Target, a DUF59 domain-containing protein from Chloroflexota: MSEQTNTSSPKPNRPEWEARKTHPKLAEQAEKALRTVVDPELGMDVVTLGLIRNLQIFDESANLVMILTTPFCPYGPAILEAARRKVEEALQKPTTIELGEEIWERDMMEEGAAEMLGLW

Starting minibinder, 66 residues in three helices: PESRREEYYELFKRNPDAYREYYRFVLRSLGGSDDYIDRLVEQIFRVMERYARRMERYIERRRRRQ

This is the structural model for those sequences.
Amino acid sequence: MSEQTNTSSPKPNRPEWEARKTHPKLAEQAEKALRTVVDPELGMDVVTLGLIRNLQIFDESANLVMILTTPFCPYGPAILEAARRKVEEALQKPTTIELGEEIWERDMMEEGAAEMLGLW
Amino acid sequence: PESRREEYYELFKRNPDAYREYYRFVLRSLGGSDDYIDRLVEQIFRVMERYARRMERYIERRRRRQ
């Protein structure tokens, strides 16, 4: 009998962006910009929802890894492009965006956000 | 809510080519290059396949409870 124990965290599933380690001031600037990008279906910003899975900052570029609450949402492409553009503007660096393969889950949201939406 | 996401999935199933062209149209209207659009739409559709399997399991579980 083979068993894999999945560790469930009581805290929100919030990844640590690489950019927070390498470029903490720029990562803070990017986060502020990303908080202006709102998911129109849920009325919350993409950072609060936990949609930003990683940010990498290099000397002359940046790469943003983001997911969507559902890929079938007709607003998805616009949200992705808005996020890419906001980071590009905030960092003044050419920014690429990748769609992460993680499926969005409620525990990715900031503490208290799911309760405010009535998702309990 | 769950019902809104299920509605989008049902629309996708009915018209997958229309979804692809709509996503390409949105990205192009926002200034995307052909290479950017092709890459991002491909990534979106790959994630759609994963979500489709999860959505089908959810629908099947709901049917069994009814």
């Amino acid at each position: 009998m083979s068993e894999q124990t999945n560790t469930s965290s009581p805290k929100p599933n919030r990844p640590e962006w690489e950019a927070r380690k390498t470029h903490p001031k720029l990562a803070e600037q990017a986060e502020k910009a990303l908080r202006t990008v709102v998911d129109p279906e849920l009325g919350m910003d993409v950072v609060t929802l936990g949609l930003i899975r990683n940010l990498q900052i290099f000397d002359e570029s940046a790469n943003l890894v983001m997911i969507l609450t559902t890929p079938f949402c007709p607003y998805g492409p616009a949200i992705l492009e808005a996020a890419r553009r906001k980071v590009e503007e905030a960092l003044q660096k050419p920014t690429t965006i990748e769609l992460g393969e993680e499926i969005w889950e409620r525990d990715m949201m900031e503490e208290g956000a799911a309760e405010m939406l009535g998702l309990w | 809510p769950e019902s809104r996401r299920e509605e989008y999935y049902e629309l996708f199933k009915r018209n997958p080519d229309a979804y692809r062209e709509y996503y390409r149209f949105v990205l192009r209207s926002l200034g995307g290059s052909d290479d950017y659009i092709d890459r991002l739409v491909e990534q979106i559709f790959r994630v759609m396949e994963r979500y489709a399997r999860r959505m089908e399991r959810y629908i099947e579980r709901r049917r069994r409870r009814q």

The site centred on the target's T70–P74 loop, flanked by E41, a helix bearing P77 to R85, and a strand and loop running from I97 to I103. All structures and binding effects described here were computed rather than measured.

## Round 1

The binder received F12W, L40I, Q43K and V47R, at residues that had touched target F72, L80, L99 and P71/L99, respectively. Predicted affinity fell sharply, and no reliable pose emerged. Placing a charged arginine against nonpolar target residues may have contributed.

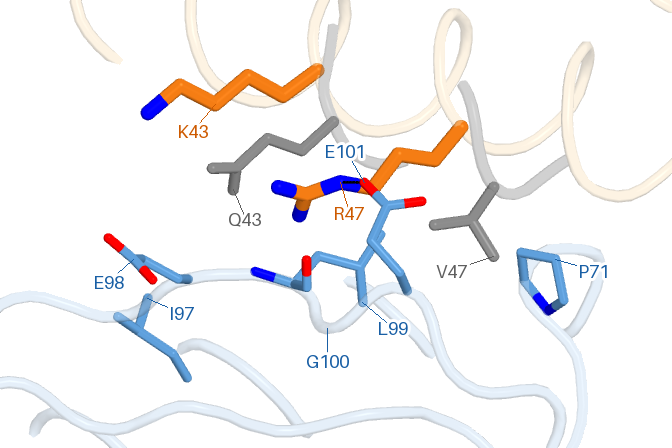
V47R and Q43K near target P71 and L99, with old side chains gray, new ones orange and target residues blue. Throughout, dashed lines are the polar contacts of just the one model drawn; the text goes by what most predictions agree on, which may be fewer bonds.

## Round 2

F12L, Y23M, Q43Y and V47L were combined. Binder Y23 had hydrogen-bonded to the target backbone at P71 and C73, and Q43 at L99. The variant came out far behind in the prediction. It could not be placed confidently, leaving the cause unresolved.

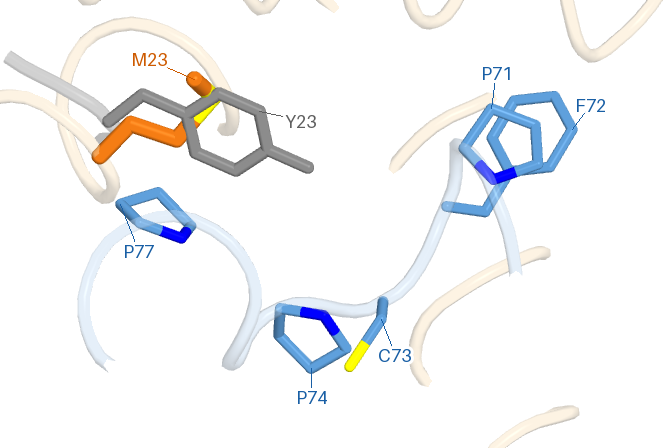
Y23M beside target P71, C73 and P77.

## Round 3

R5A removed an arginine resting on target T70, while A52E altered a position that only grazed F72. Predicted binding improved, and this became the parent sequence. A5 made no steady contact and E52 remained peripheral, so the contacts did not explain the gain.

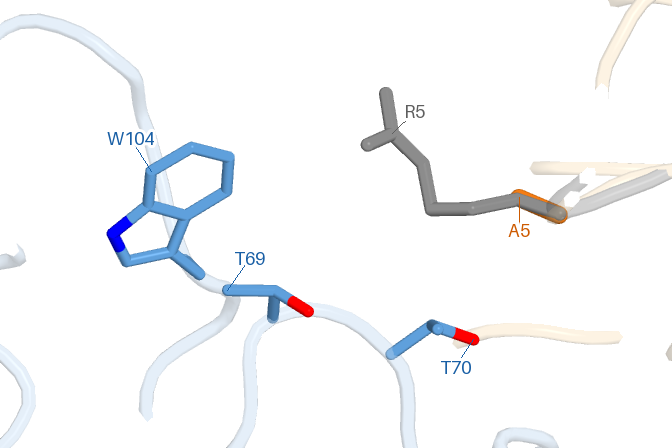
R5A near target T69, T70 and W104.

## Round 4

Y23F removed the hydroxyl bonded to the target's P71–C73 backbone, and L30N replaced a leucine lying against A78 and E81. The calculation strongly disfavored the pair. F23 kept only P77 and N30 only E81, while binder Y36, R39 and L40 also lost contacts. A shorter, polar residue at 30 may have loosened the fit along the target helix.

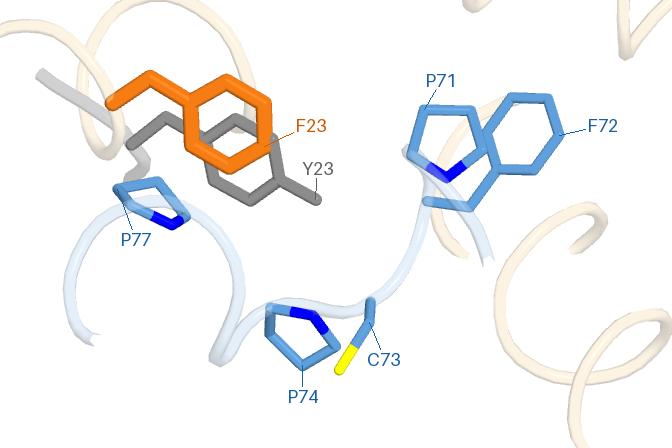
Y23F beside target P71–P74 and P77.

## Round 5

Y23F was tried with R39K, L40D and R50Q. Binder R39 and R50 had bonded to the target backbone at I97 and E101, and L40 had covered L80. The modelled interface deteriorated badly, with no dependable pose. Burying aspartate against leucine was a plausible cost.

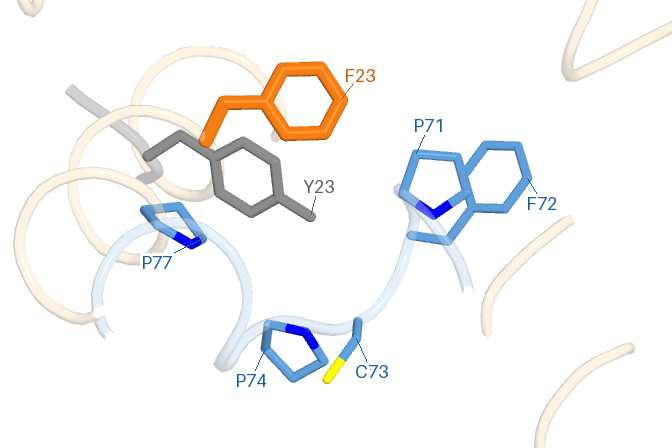
Y23F, superimposed on the parent pose, near target P71–P74 and P77.

## Round 6

Q43H and R50Y replaced the residues bonded to the target backbone at L99 and E101. Predicted binding was greatly reduced. H43 preserved its bond, but Y50 lay on I103 instead, and binder Y23 and R39 each lost a backbone bond. Removing a positive charge beside acidic E101 may have mattered.

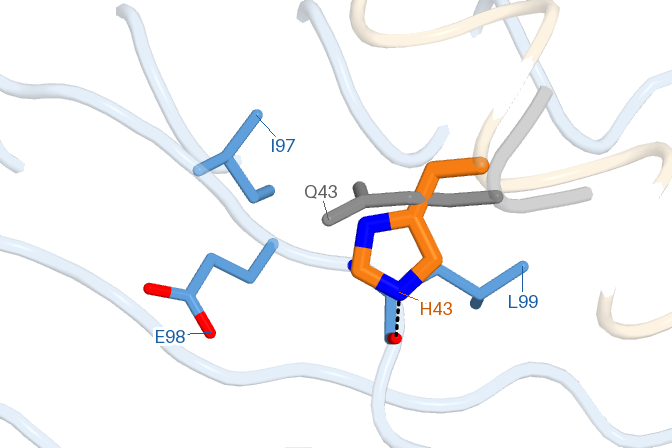
Q43H beside target I97, E98 and L99.

## Round 7

Y8L and L30F came next. Binder Y8 had hydrogen-bonded to target E41 and lain across F72–P74, while L30 met A78 and E81. Predicted affinity dropped steeply. F30 kept both partners, but L8 reached only F72, and contacts with E81 and L80 were lost elsewhere. Leucine probably lacked tyrosine's reach, as well as its hydroxyl.

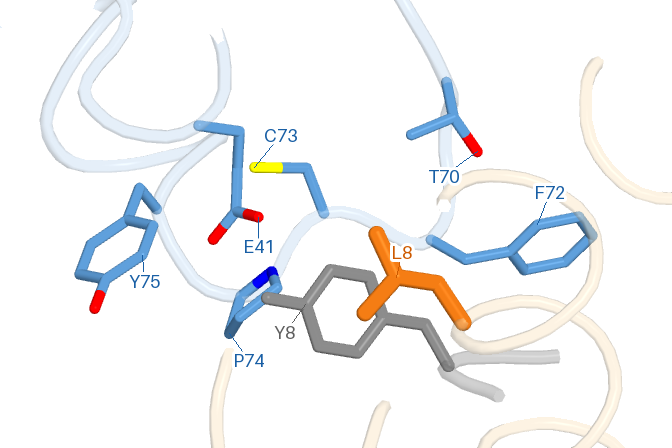
Y8L near target E41 and F72–P74.

## Round 8

F12I and L27M changed the binder's contacts with target F72 and P77. The calculation put the variant far behind and gave no trustworthy pose. Both replacements were hydrophobic, suggesting that shape also mattered at one or both positions.

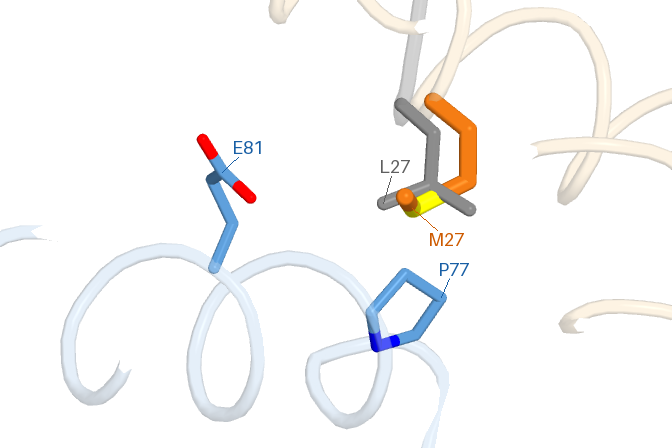
L27M near target P77 and E81.

## Round 9

Y8M, Y19W, L30K and E52D were introduced together. The two tyrosines had hydrogen-bonded to target E41 and the F72 backbone; L30 lay on the target helix, and E52 was marginal. Predicted binding was much reduced, and the pose was uncertain. Losing both hydroxyls may have weakened the hold on these loops.

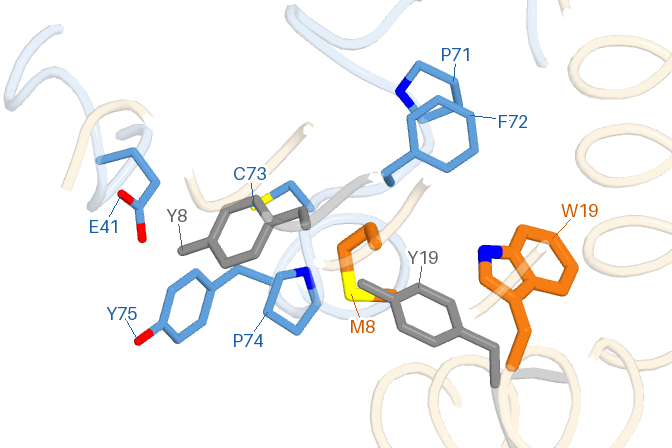
Y8M and Y19W, superimposed on the parent pose, near target E41 and F72.

## Round 10

V26A, Y36N, Q43P and E52Y altered two marginal contacts and two substantial ones: Y36 with target E81, R84 and I97, and Q43 with L99. The variant was heavily disfavored by the calculation, without a credible pose. Proline may have disrupted the binder's third helix.

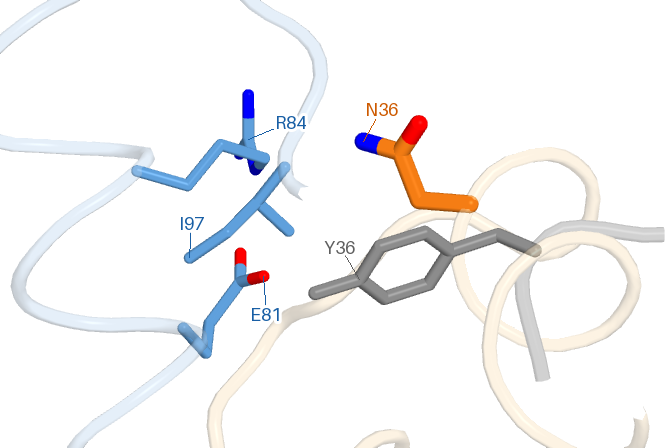
Y36N near target E81, R84 and I97.

## Round 11

The mutations were Y9F, Y22H, Y51Q and E52S. Binder Y9 had touched target F72 and Y22 had touched P74, while Y51 covered T70–F72 and I103 and bonded to the T69 and W104 backbone.

The variant came out ahead in the prediction, and all four were carried forward. F9 retained F72, H22 bonded to the P74 backbone, and Q51 kept P71, F72 and I103 without the backbone bonds. Binder R50 exchanged its backbone bond for a salt bridge with target E101. The new polar contacts may have helped, although no mutation was isolated.

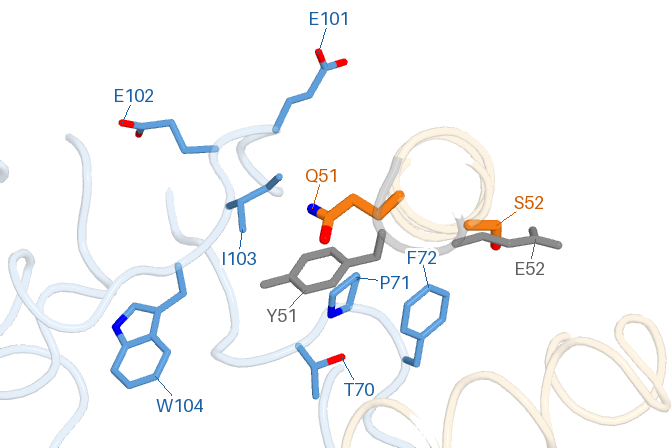
Y51Q and E52S near target P71, F72 and I103.

## Round 12

Y23V, G31W, L40Y and Q43E changed residues facing target C73/P74/P77, R85 (only faintly), L80 and L99, respectively. Predicted affinity fell a long way, and no convincing complex formed. Losing the ring at 23 or crowding at 40 could have been responsible.

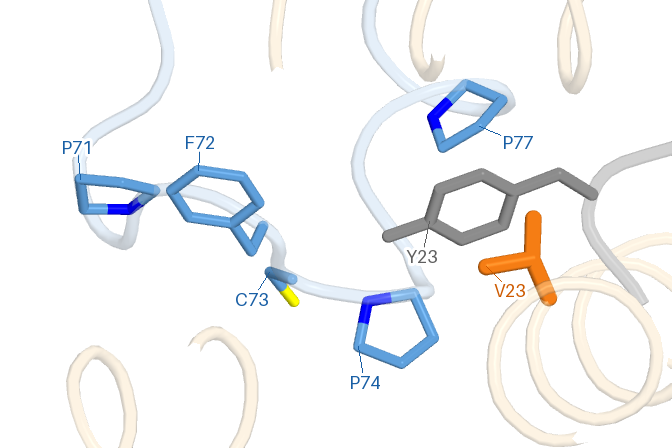
Y23V beside target C73, P74 and P77.

## Round 13

F9R and Q51R placed arginine at two positions touching target F72, with Q51 also meeting P71 and I103. The modelled interface deteriorated markedly. Both arginines retained these partners, although binder R54 lost I103. The nonpolar patch probably accommodated the added charge poorly.

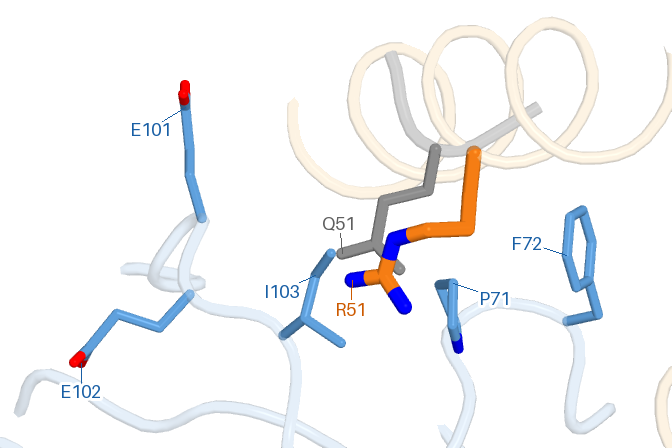
Q51R near target P71, F72 and I103.

## Round 14

Y23F was paired with S52G. Binder Y23 now bonded to the target backbone only at C73 and lay against P74 and P77, while S52 skimmed F72.

Predicted affinity rose, giving a new parent sequence. F23 kept both prolines without the hydrogen bond, and G52 remained marginal. Ring contact apparently sufficed here, so the losses in rounds 4 and 5 may have reflected the accompanying mutations or the earlier background.

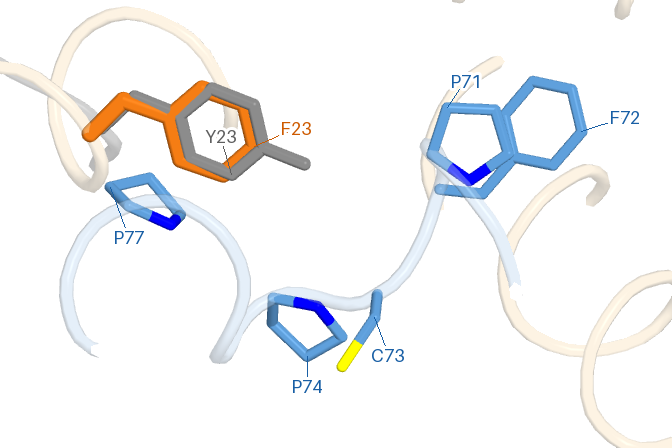
Y23F beside target C73, P74 and P77.

## Round 15

F12W and V26I enlarged the residues touching target F72 and A78. Predicted binding was essentially unchanged, and the parent sequence was retained. Both contacts persisted, suggesting room for extra bulk, and making F12W alone an unlikely explanation for round 1.

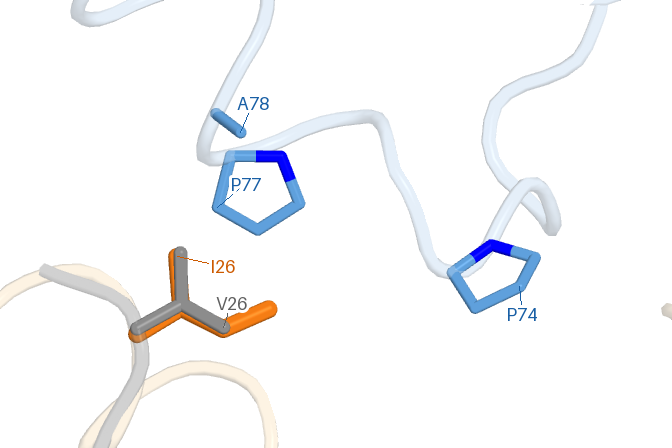
V26I near target P74, P77 and A78.

## Round 16

I37A shortened a residue with no steady target contact, and R54H replaced an arginine lying on target I103. The pair was disfavored by the calculation. H54 no longer held I103, probably being too short, although A37 might also have weakened the binder's own packing.

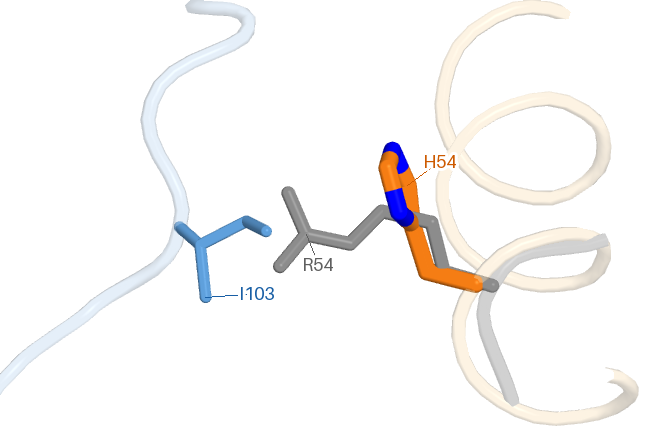
R54H near target I103.

## Round 17

R4Y, F23Y, V47L and M55V were combined. Binder R4 had formed a salt bridge with target E41, F23 lay on P74 and P77, V47 met P71, L99 and E101, and M55 grazed F72.

Predicted binding was sharply reduced. Y4 touched E41, T69 and T70, Y23 regained backbone bonds, and L47 kept its partners. The added contacts may not have offset the lost salt bridge or extra bulk at 47.

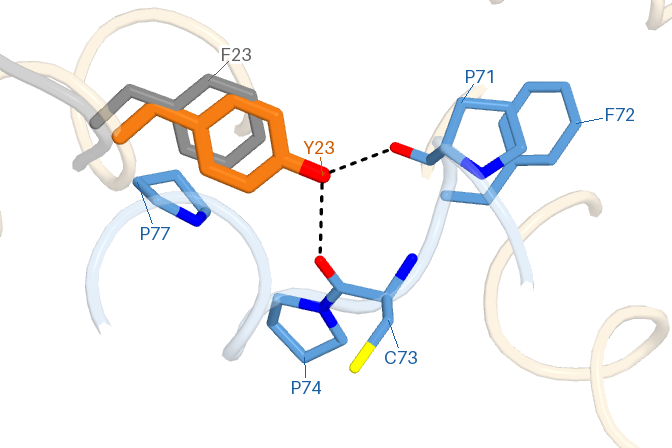
F23Y beside target P71, C73, P74 and P77.

## The resulting design

The best design came from round 14 and differed from the start by R5A, Y9F, Y22H, Y23F, Y51Q and A52G. Its interface was modelled confidently, and its predicted binding far exceeded that of the starting design.

Final sequence: PESRAEEYFELFKRNPDAYREHFRFVLRSLGGSDDYIDRLVEQIFRVMERQGRRMERYIERRRRRQ

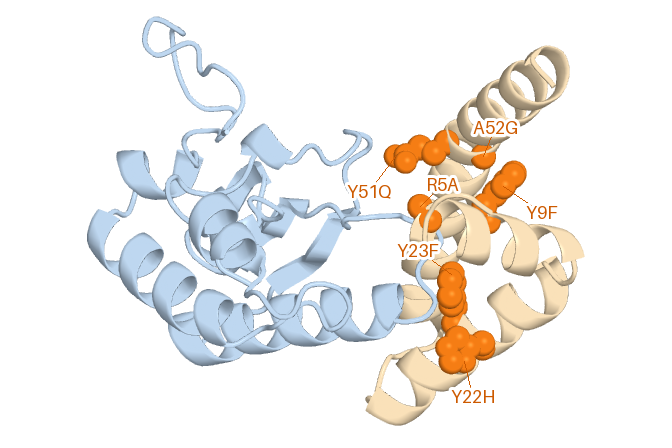
The final complex, with the target pale blue, the binder pale orange and the changed side chains as orange spheres.

## What the target favored

The predictions favored a largely nonpolar centre. Aromatic binder residues at 8, 9, 12 and 23 covered target F72, P74 and P77. Aliphatic side chains at 26, 27, 30, 40 and 44 lined the target helix, while V47 and M48 met P71.

Polar contacts surrounded this centre. Binder R4 and R50 paired with target E41 and E101, and the Y8 and Y36 hydroxyls with E41 and E81. Y19, H22, R39 and Q43 bonded to exposed target backbone, and Q51 and the long R54 side chain covered I103. Position 5 tolerated alanine, and 52 accepted varied residues.

Because mutations always came in groups, individual effects remained inferences. The calculations nevertheless argued against charge at 9, 40, 47 or 51, and every variant that replaced R4, Y8, L30, L40, Q43, V47 or R50 fell far behind. Extra hydrogen bonds did not by themselves bring better predicted binding.